Q: The target is coenzyme PQQ synthesis protein D (PqqD) from Actinomycetes, possibly just one domain of it, and the binder is a nanobody.

Target: MVTFAARVILTETEHGTVLLDERTGRYWITNDTATTVLRSFAEGGTVLDAASALCESNPGLDMNDAERDVTALLDQLRHGGLVLS

Starting nanobody: QVQLVESGGGLVQAGGSLTLSCVASGRTFGLNAMGWFRQAPGKEREFVAAIILNGGSTNYADSVKGRFTISRDDAKNTVYLQMNSLKPEETAVYYCAANLIFEVGNPGAGYDYWGQGTQVTVSS

This is the structural model for those sequences.
Amino acid sequence: MVTFAARVILTETEHGTVLLDERTGRYWITNDTATTVLRSFAEGGTVLDAASALCESNPGLDMNDAERDVTALLDQLRHGGLVLS
Amino acid sequence: QVQLVESGGGLVQAGGSLTLSCVASGRTFGLNAMGWFRQAPGKEREFVAAIILNGGSTNYADSVKGRFTISRDDAKNTVYLQMNSLKPEETAVYYCAANLIFEVGNPGAGYDYWGQGTQVTVSS
């Protein structure tokens, strides 16, 4: 289960999700694919749940590739201090 | 799997120009920005330029502003780096890179996908 730090604000836009760290003022922009993953995490999804959501949205996407992309995104969130685990 | 393949490197005289290309293939879904980095022998890899794929906003290292231009051809899944007025100290391996999220104000951070690099040699 992935948990966002309480100071992080997620705002979905027509082009992706913006993540704001209210403590530091740092912010990240994303796209529709990242939004799929972030929404799954916000709903209590696991890495596998988010990867499955990517595959459902992108026929032909291999599950191993999806898990790698989700893991890469999660690592970036961790490096930014945006998630608790 | 995303694959990034650079081309266009070579030997050029100081003051000259080169255009680098980076073709993204395999699955390119989910990429947010693409960029160029360079690494000279014995030095750390450094940020050169980036383009945010949605909207086309560009970011440059101070050392290349006004001389380098990054652009994209969406139809070809290709990003270009036009390098003008090249200096000998810009001799390096140039790497294409891509990411899933882009930190505003920190364009050199957070790249997860990398090409194998193309050598640029600027002779005096």

How does the starting design sit?

A: The nanobody's CDR3 runs along a target strand, pairing backbones with Y27 and I29 and reaching the helix that carries A72, L73 and Q76. CDR1 lies across target N31, T33, L54, L61 and D65, while CDR2 touches target H15 and I29. Numbering is sequential along each chain, with no antibody scheme. All structures and binding effects here are computed, not measured.

Q: In CDR3, E103 forms a salt bridge with target R26 and rests on target W28. What does E103→L do?

A: This variant is expected to be a much weaker binder. It cannot be placed reliably on the target, so its contacts are unknown. Leucine cannot pair with arginine's positive charge, which is the likely cost.

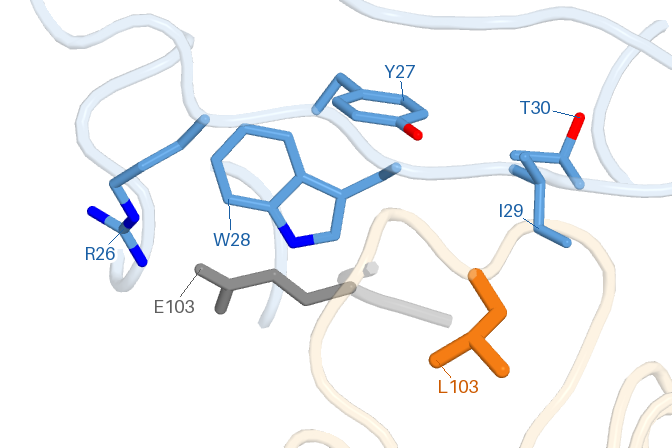
E103→L near target R26 and W28, with the variant laid onto the earlier design's pose, the old side chain gray, the new one orange and target residues blue. Each close-up shows one of several predicted models, with close polar atoms joined by dashes; some don't hold up in repeat predictions, and the text doesn't count them.

Q: F29 in CDR1 lies against target T33, L54 and L61. What about F29→L?

A: A stronger binder is expected, and this becomes the parent sequence. L29 touches target T33 and N58, and its backbone hydrogen-bonds to N31 and T33. The smaller side chain may let the loop settle differently, though the contacts leave the cause uncertain.

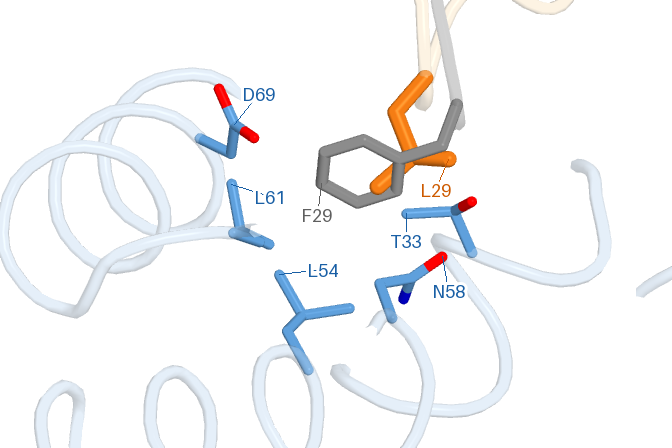
F29→L with target T33, L54, N58 and L61.

Q: Next door, G30 offers only a backbone hydrogen bond to target N31. How does G30→L fare?

A: It is expected to be a stronger binder, so L30 joins L29 in the parent sequence. The new side chain nestles among target T33, A34, D69 and L73. Covering this partly nonpolar patch between helices probably outweighs the loss of backbone bonds from G30 to target N31 and from L29 to target T33.

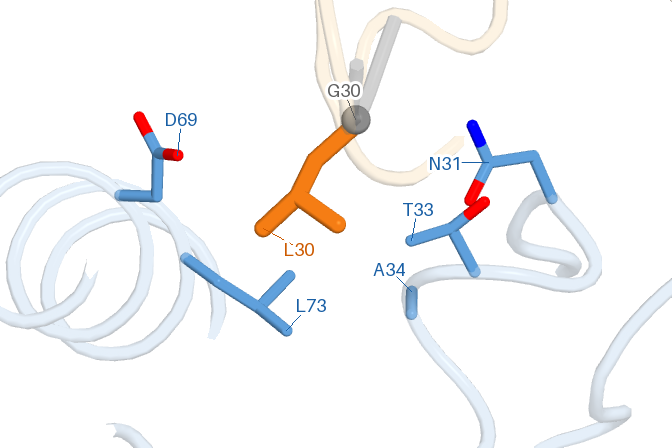
G30→L with target T33, A34, D69 and L73.

Q: And L30→H, in that same patch?

A: Here the expectation is a much weaker binder. H30 still meets target T33 and D69 but loses A34 and L73, although binder R27 now also packs against D69. A flat, polar ring seems a poor substitute for leucine against those nonpolar side chains.

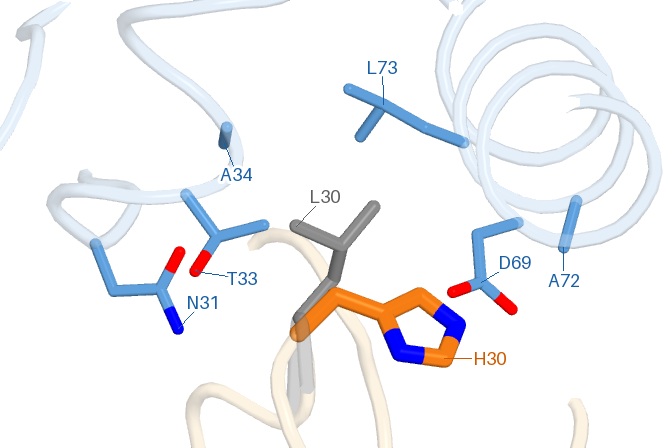
L30→H with target T33, A34, D69 and L73.

Q: L31 bonds to target N31 through its backbone, and E103 pairs with target R26. What happens with L31→K + E103→Y?

A: The pair is expected to make a much weaker binder. K31 keeps the backbone bond. Y103 lies against target R26 and W28 and hydrogen-bonds to R26, but carries no charge. Binder R27 also loses a salt bridge with target D69. The missing glutamate is a plausible cause, though lysine's share cannot be separated.

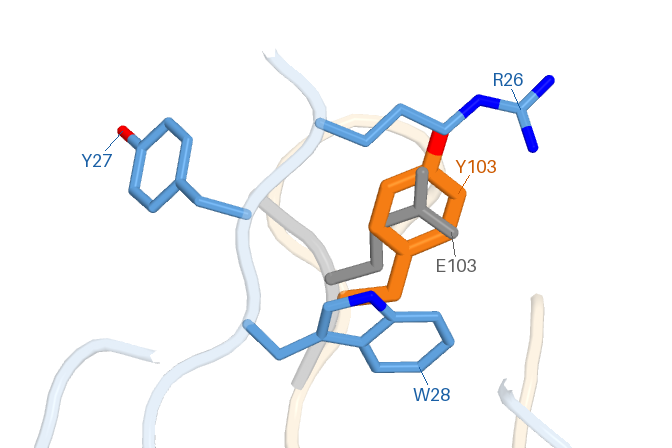
E103→Y with target R26, Y27 and W28.

Q: In CDR3, N99 only grazes target Q76, while V104 pairs backbones with target Y27 and touches Y27 and I29. What of N99→L + V104→L?

A: Expected binding is about the same, and the parent sequence stays. L99 remains peripheral, and L104 repeats valine's contacts. Backbone pairing does not require a particular side chain, which may explain the tolerance.

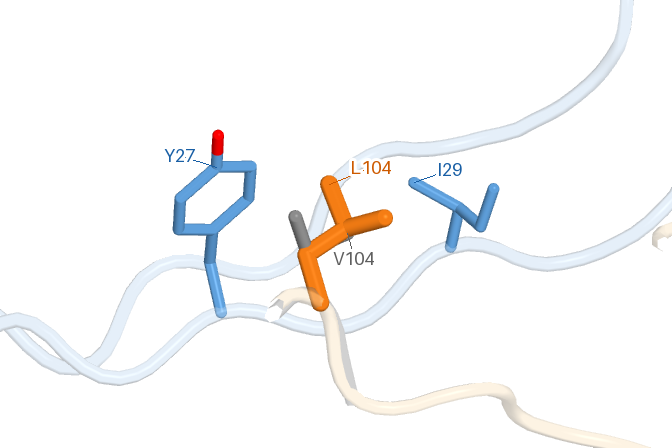
V104→L with target Y27 and I29.

Q: F102 pairs backbones with target I29 and leans on it. Does F102→Y matter?

A: The variant is expected to bind about as well as the parent sequence, and is not kept. Y102 preserves both interactions, and its added hydroxyl finds no evident partner. Binder D112 loses the hydrogen bond to target H79 that it has in the parent sequence, at no apparent cost.

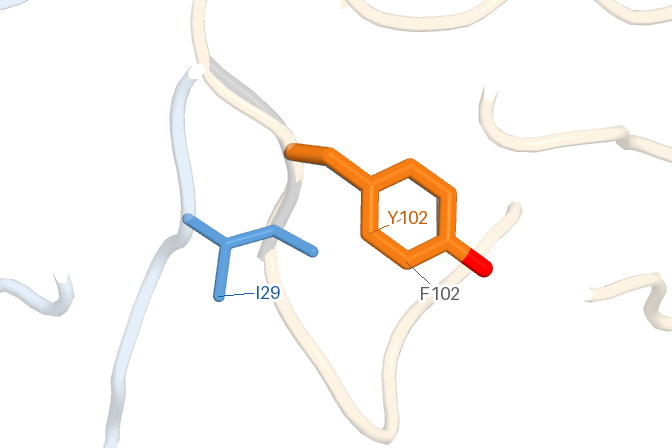
F102→Y beside target I29.

Q: L100 touches target A72, L73 and Q76, with a backbone bond to Q76, which N99 merely brushes. How about N99→T + L100→T?

A: No real difference in binding is expected, so neither is carried forward. Both threonines hydrogen-bond to target Q76, and the backbone bond survives, but contact with A72 and L73 goes. The polar gains may offset the lost nonpolar packing.

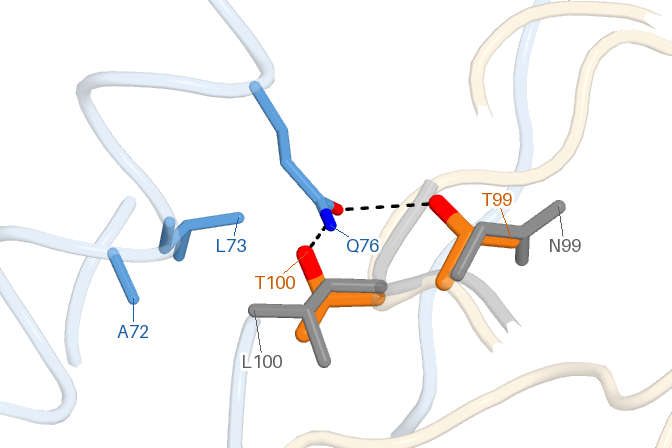
N99→T + L100→T with target A72, L73 and Q76.

Q: N32 in CDR1 hydrogen-bonds to the backbone of target I29 and sits against target T30. What does N32→Y bring?

A: A much weaker binder is expected. The pose shifts, and Y32 bonds to target D69 instead. Binder R27 loses its salt bridge with target D65 and approaches the like-charged R68, while binder L29 loses its hold on target N31 and T33. Tyrosine is probably too bulky for a spot where a short amide reaches the target's backbone.

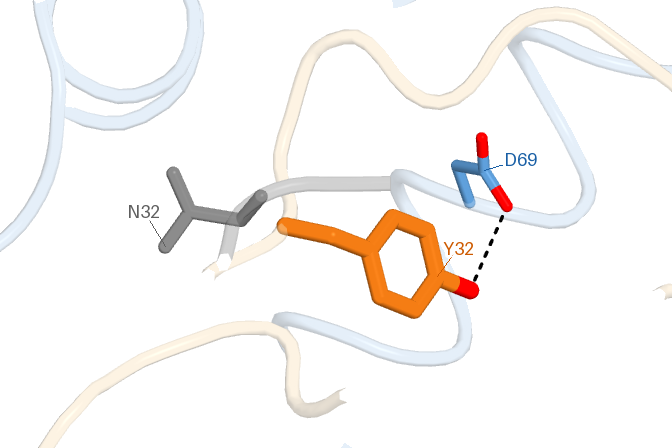
N32→Y with target D69, the old binder laid onto the new pose.

Q: Take N99→Y + E103→T, replacing the light touch on target Q76 and the salt bridge to target R26.

A: This is expected to be a much weaker binder. Y99 hardly engages Q76, and T103 keeps target W28 but loses R26. Binder D112 also loses its packing on target Q76 and its bond to H79. The broken charge pair is again a likely contributor, though the changes are not isolated.

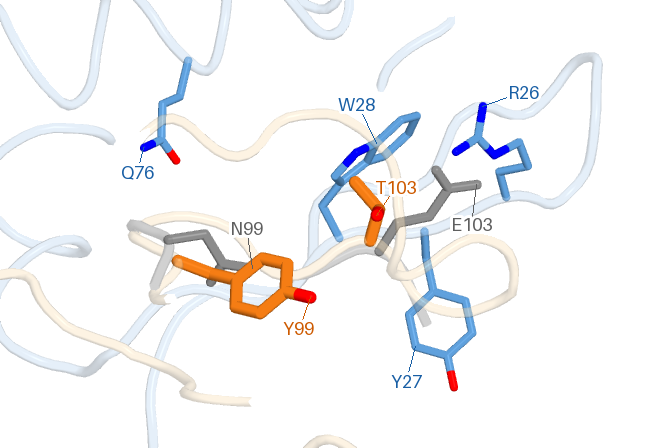
N99→Y + E103→T with target R26, W28 and Q76.

Q: What about L30→W + E103→L, with L30 among target T33, A34, D69 and L73, and E103 at target R26 and W28?

A: Together they are expected to give a much weaker binder. W30 loses target A34 but reaches V37 and L54 and hydrogen-bonds to D69. L103 touches target R26 and W28 without a salt bridge, and binder L100 and I101 lose backbone bonds to target Q76. Since E103→L alone is predicted to hurt the starting design badly, tryptophan's own effect remains open.

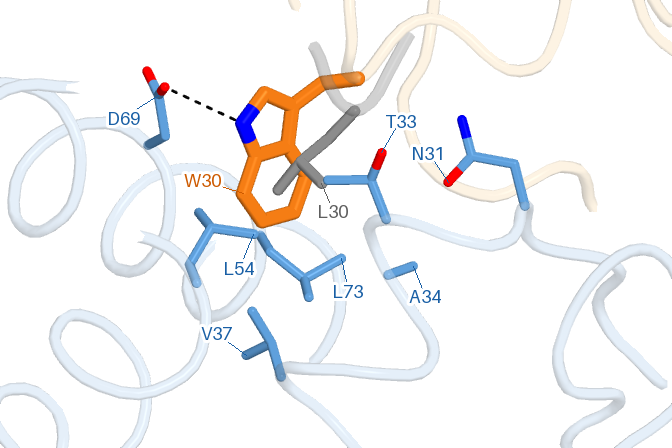
L30→W with target T33, A34, V37, L54, D69 and L73.

Q: In the parent sequence, L29 touches target T33, L54 and N58, with a backbone bond to N31. What does the reversal L29→F do?

A: It is expected to be neither a stronger nor a weaker binder, and L29 stays. F29 meets target T33, L61 and D69, with backbone bonds to N31 and T33, while binder L30 loses target L73. Leucine's earlier advantage apparently depends on context and fades once L30 is present.

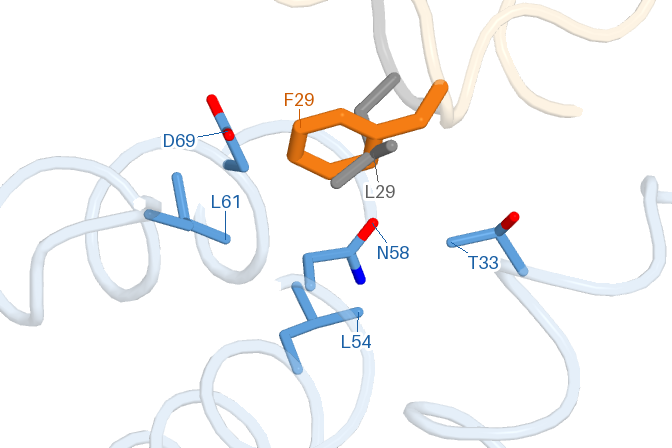
L29→F with target T33, L54, N58, L61 and D69.

Q: And V104→M, where valine pairs with target Y27 and rests on Y27 and I29?

A: Binding is expected to hold level, leaving the parent sequence as it is. M104 makes the same contacts, which suggests that this position accepts nonpolar side chains of varied length.

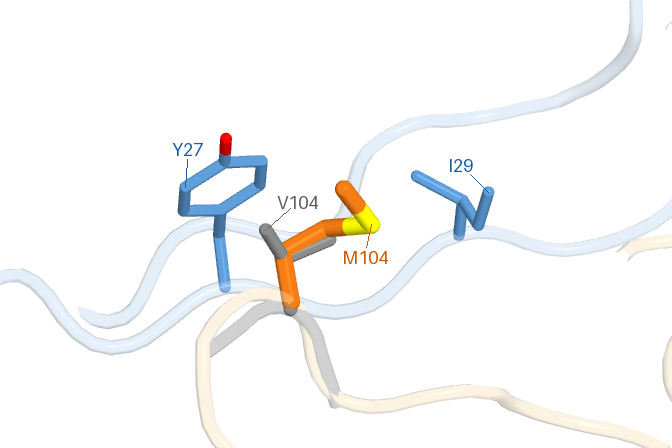
V104→M with target Y27 and I29.

Q: L30 covers target T33, A34, D69 and L73, and L31 makes its backbone bond to target N31. What follows from L30→G + L31→I?

A: That variant is expected to be a weaker binder. I31 keeps the bond, but G30 only skims target N31 and T33. Uncovering the patch is the likely reason, mirroring the gain from G30→L, although isoleucine may contribute.

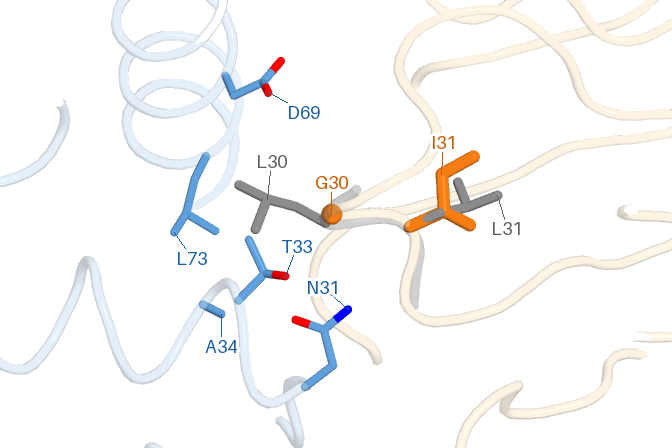
L30→G + L31→I with target N31, T33, A34, D69 and L73.

Q: Y113 in CDR3 has only slight contact with target A72 and Q76. How does Y113→R do?

A: It is expected to be a comparable binder and is not adopted. R113 just brushes target A72, and its charge finds no partner, so it probably lies too far out to matter.

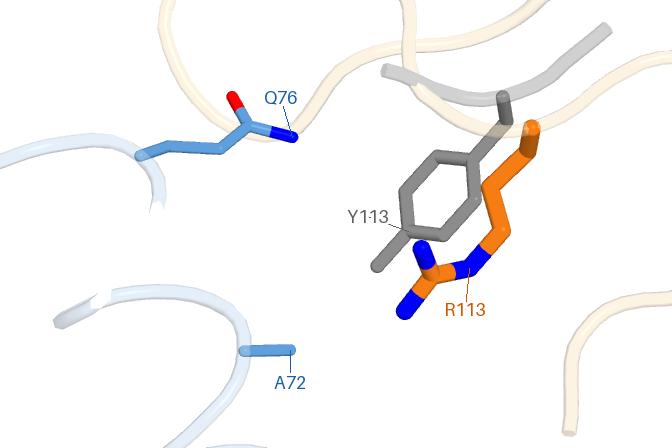
Y113→R with target A72 and Q76.

Q: And Y113→L, at that same edge by target A72 and Q76?

A: Again the expected strength is about unchanged, and Y113 stays. L113 makes no lasting contact. Some CDR1 contacts rearrange, with binder R27 nearing target R68, but position 113 itself appears to contribute little.

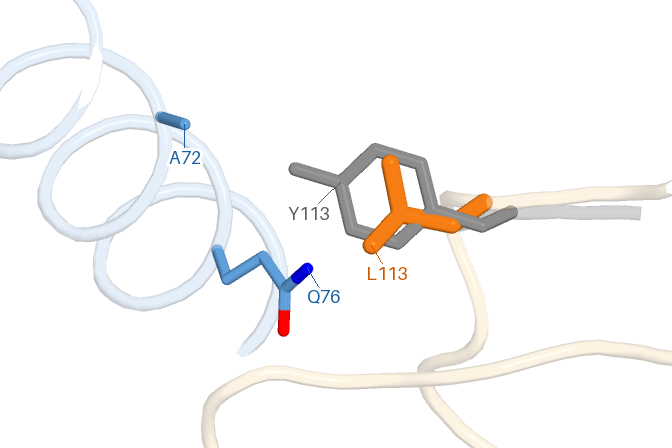
Y113→L with target A72 and Q76.

Q: G55 in CDR2 has no consistent target contact, while D112 in CDR3 touches target Q76 and hydrogen-bonds to Q76 and H79. What about G55→V + D112→E?

A: The result is expected to be a stronger binder, and both changes enter the parent sequence. V55 rests against target H15. E112 still touches target Q76 and bonds to H79, though its hydrogen bond to Q76 goes, as does that of binder I101's backbone. Valine's added packing or glutamate's longer reach could help, but neither is tested alone.

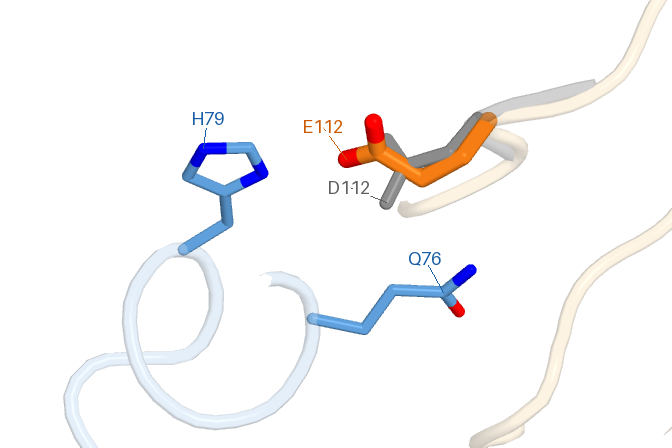
D112→E with target Q76 and H79.

Q: Which design comes out best overall?

A: The one carrying F29→L + G30→L + G55→V + D112→E. It is expected to be a much stronger binder than the starting design, and its interface is predicted with confidence.

Final nanobody: QVQLVESGGGLVQAGGSLTLSCVASGRTLLLNAMGWFRQAPGKEREFVAAIILNVGSTNYADSVKGRFTISRDDAKNTVYLQMNSLKPEETAVYYCAANLIFEVGNPGAGYEYWGQGTQVTVSS

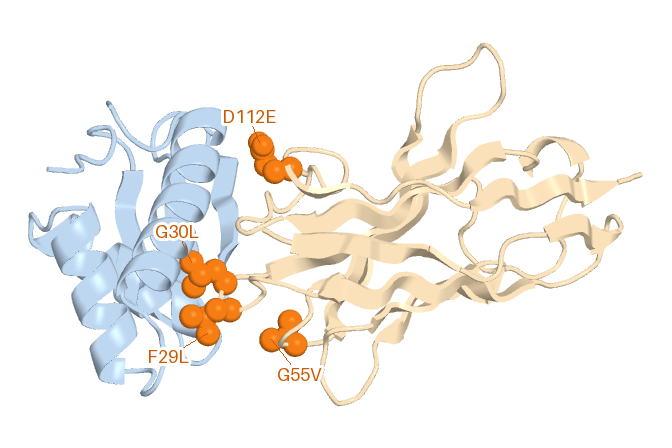
The whole final complex, with the target pale blue, the binder pale orange and the side chains that differ from the start as orange spheres.

Q: What does this target want from a binder?

A: The predictions favor a CDR3 that pairs with the target strand at Y27 and I29, with aromatic F or Y at binder position 102 and nonpolar V, L or M at 104. They favor glutamate at 103 facing target R26, since every variant without it is expected to be a much weaker binder.

In CDR1, they favor leucine at 30 over target T33, A34 and L73, and the compact N32 bonded to the target's backbone. With L30 present, position 29 takes leucine or phenylalanine. Binder R27 pairs with target D65 and D69, and L100 and I101 rest on the target helix around Q76, though these three are little tested or untested. V55 at target H15 and E112 at target H79 are favored as a pair, while binder positions 99 and 113 seem to offer little.

The predictions argue against removing the negative charge at 103, placing histidine or glycine at 30, or crowding position 32 with a large ring.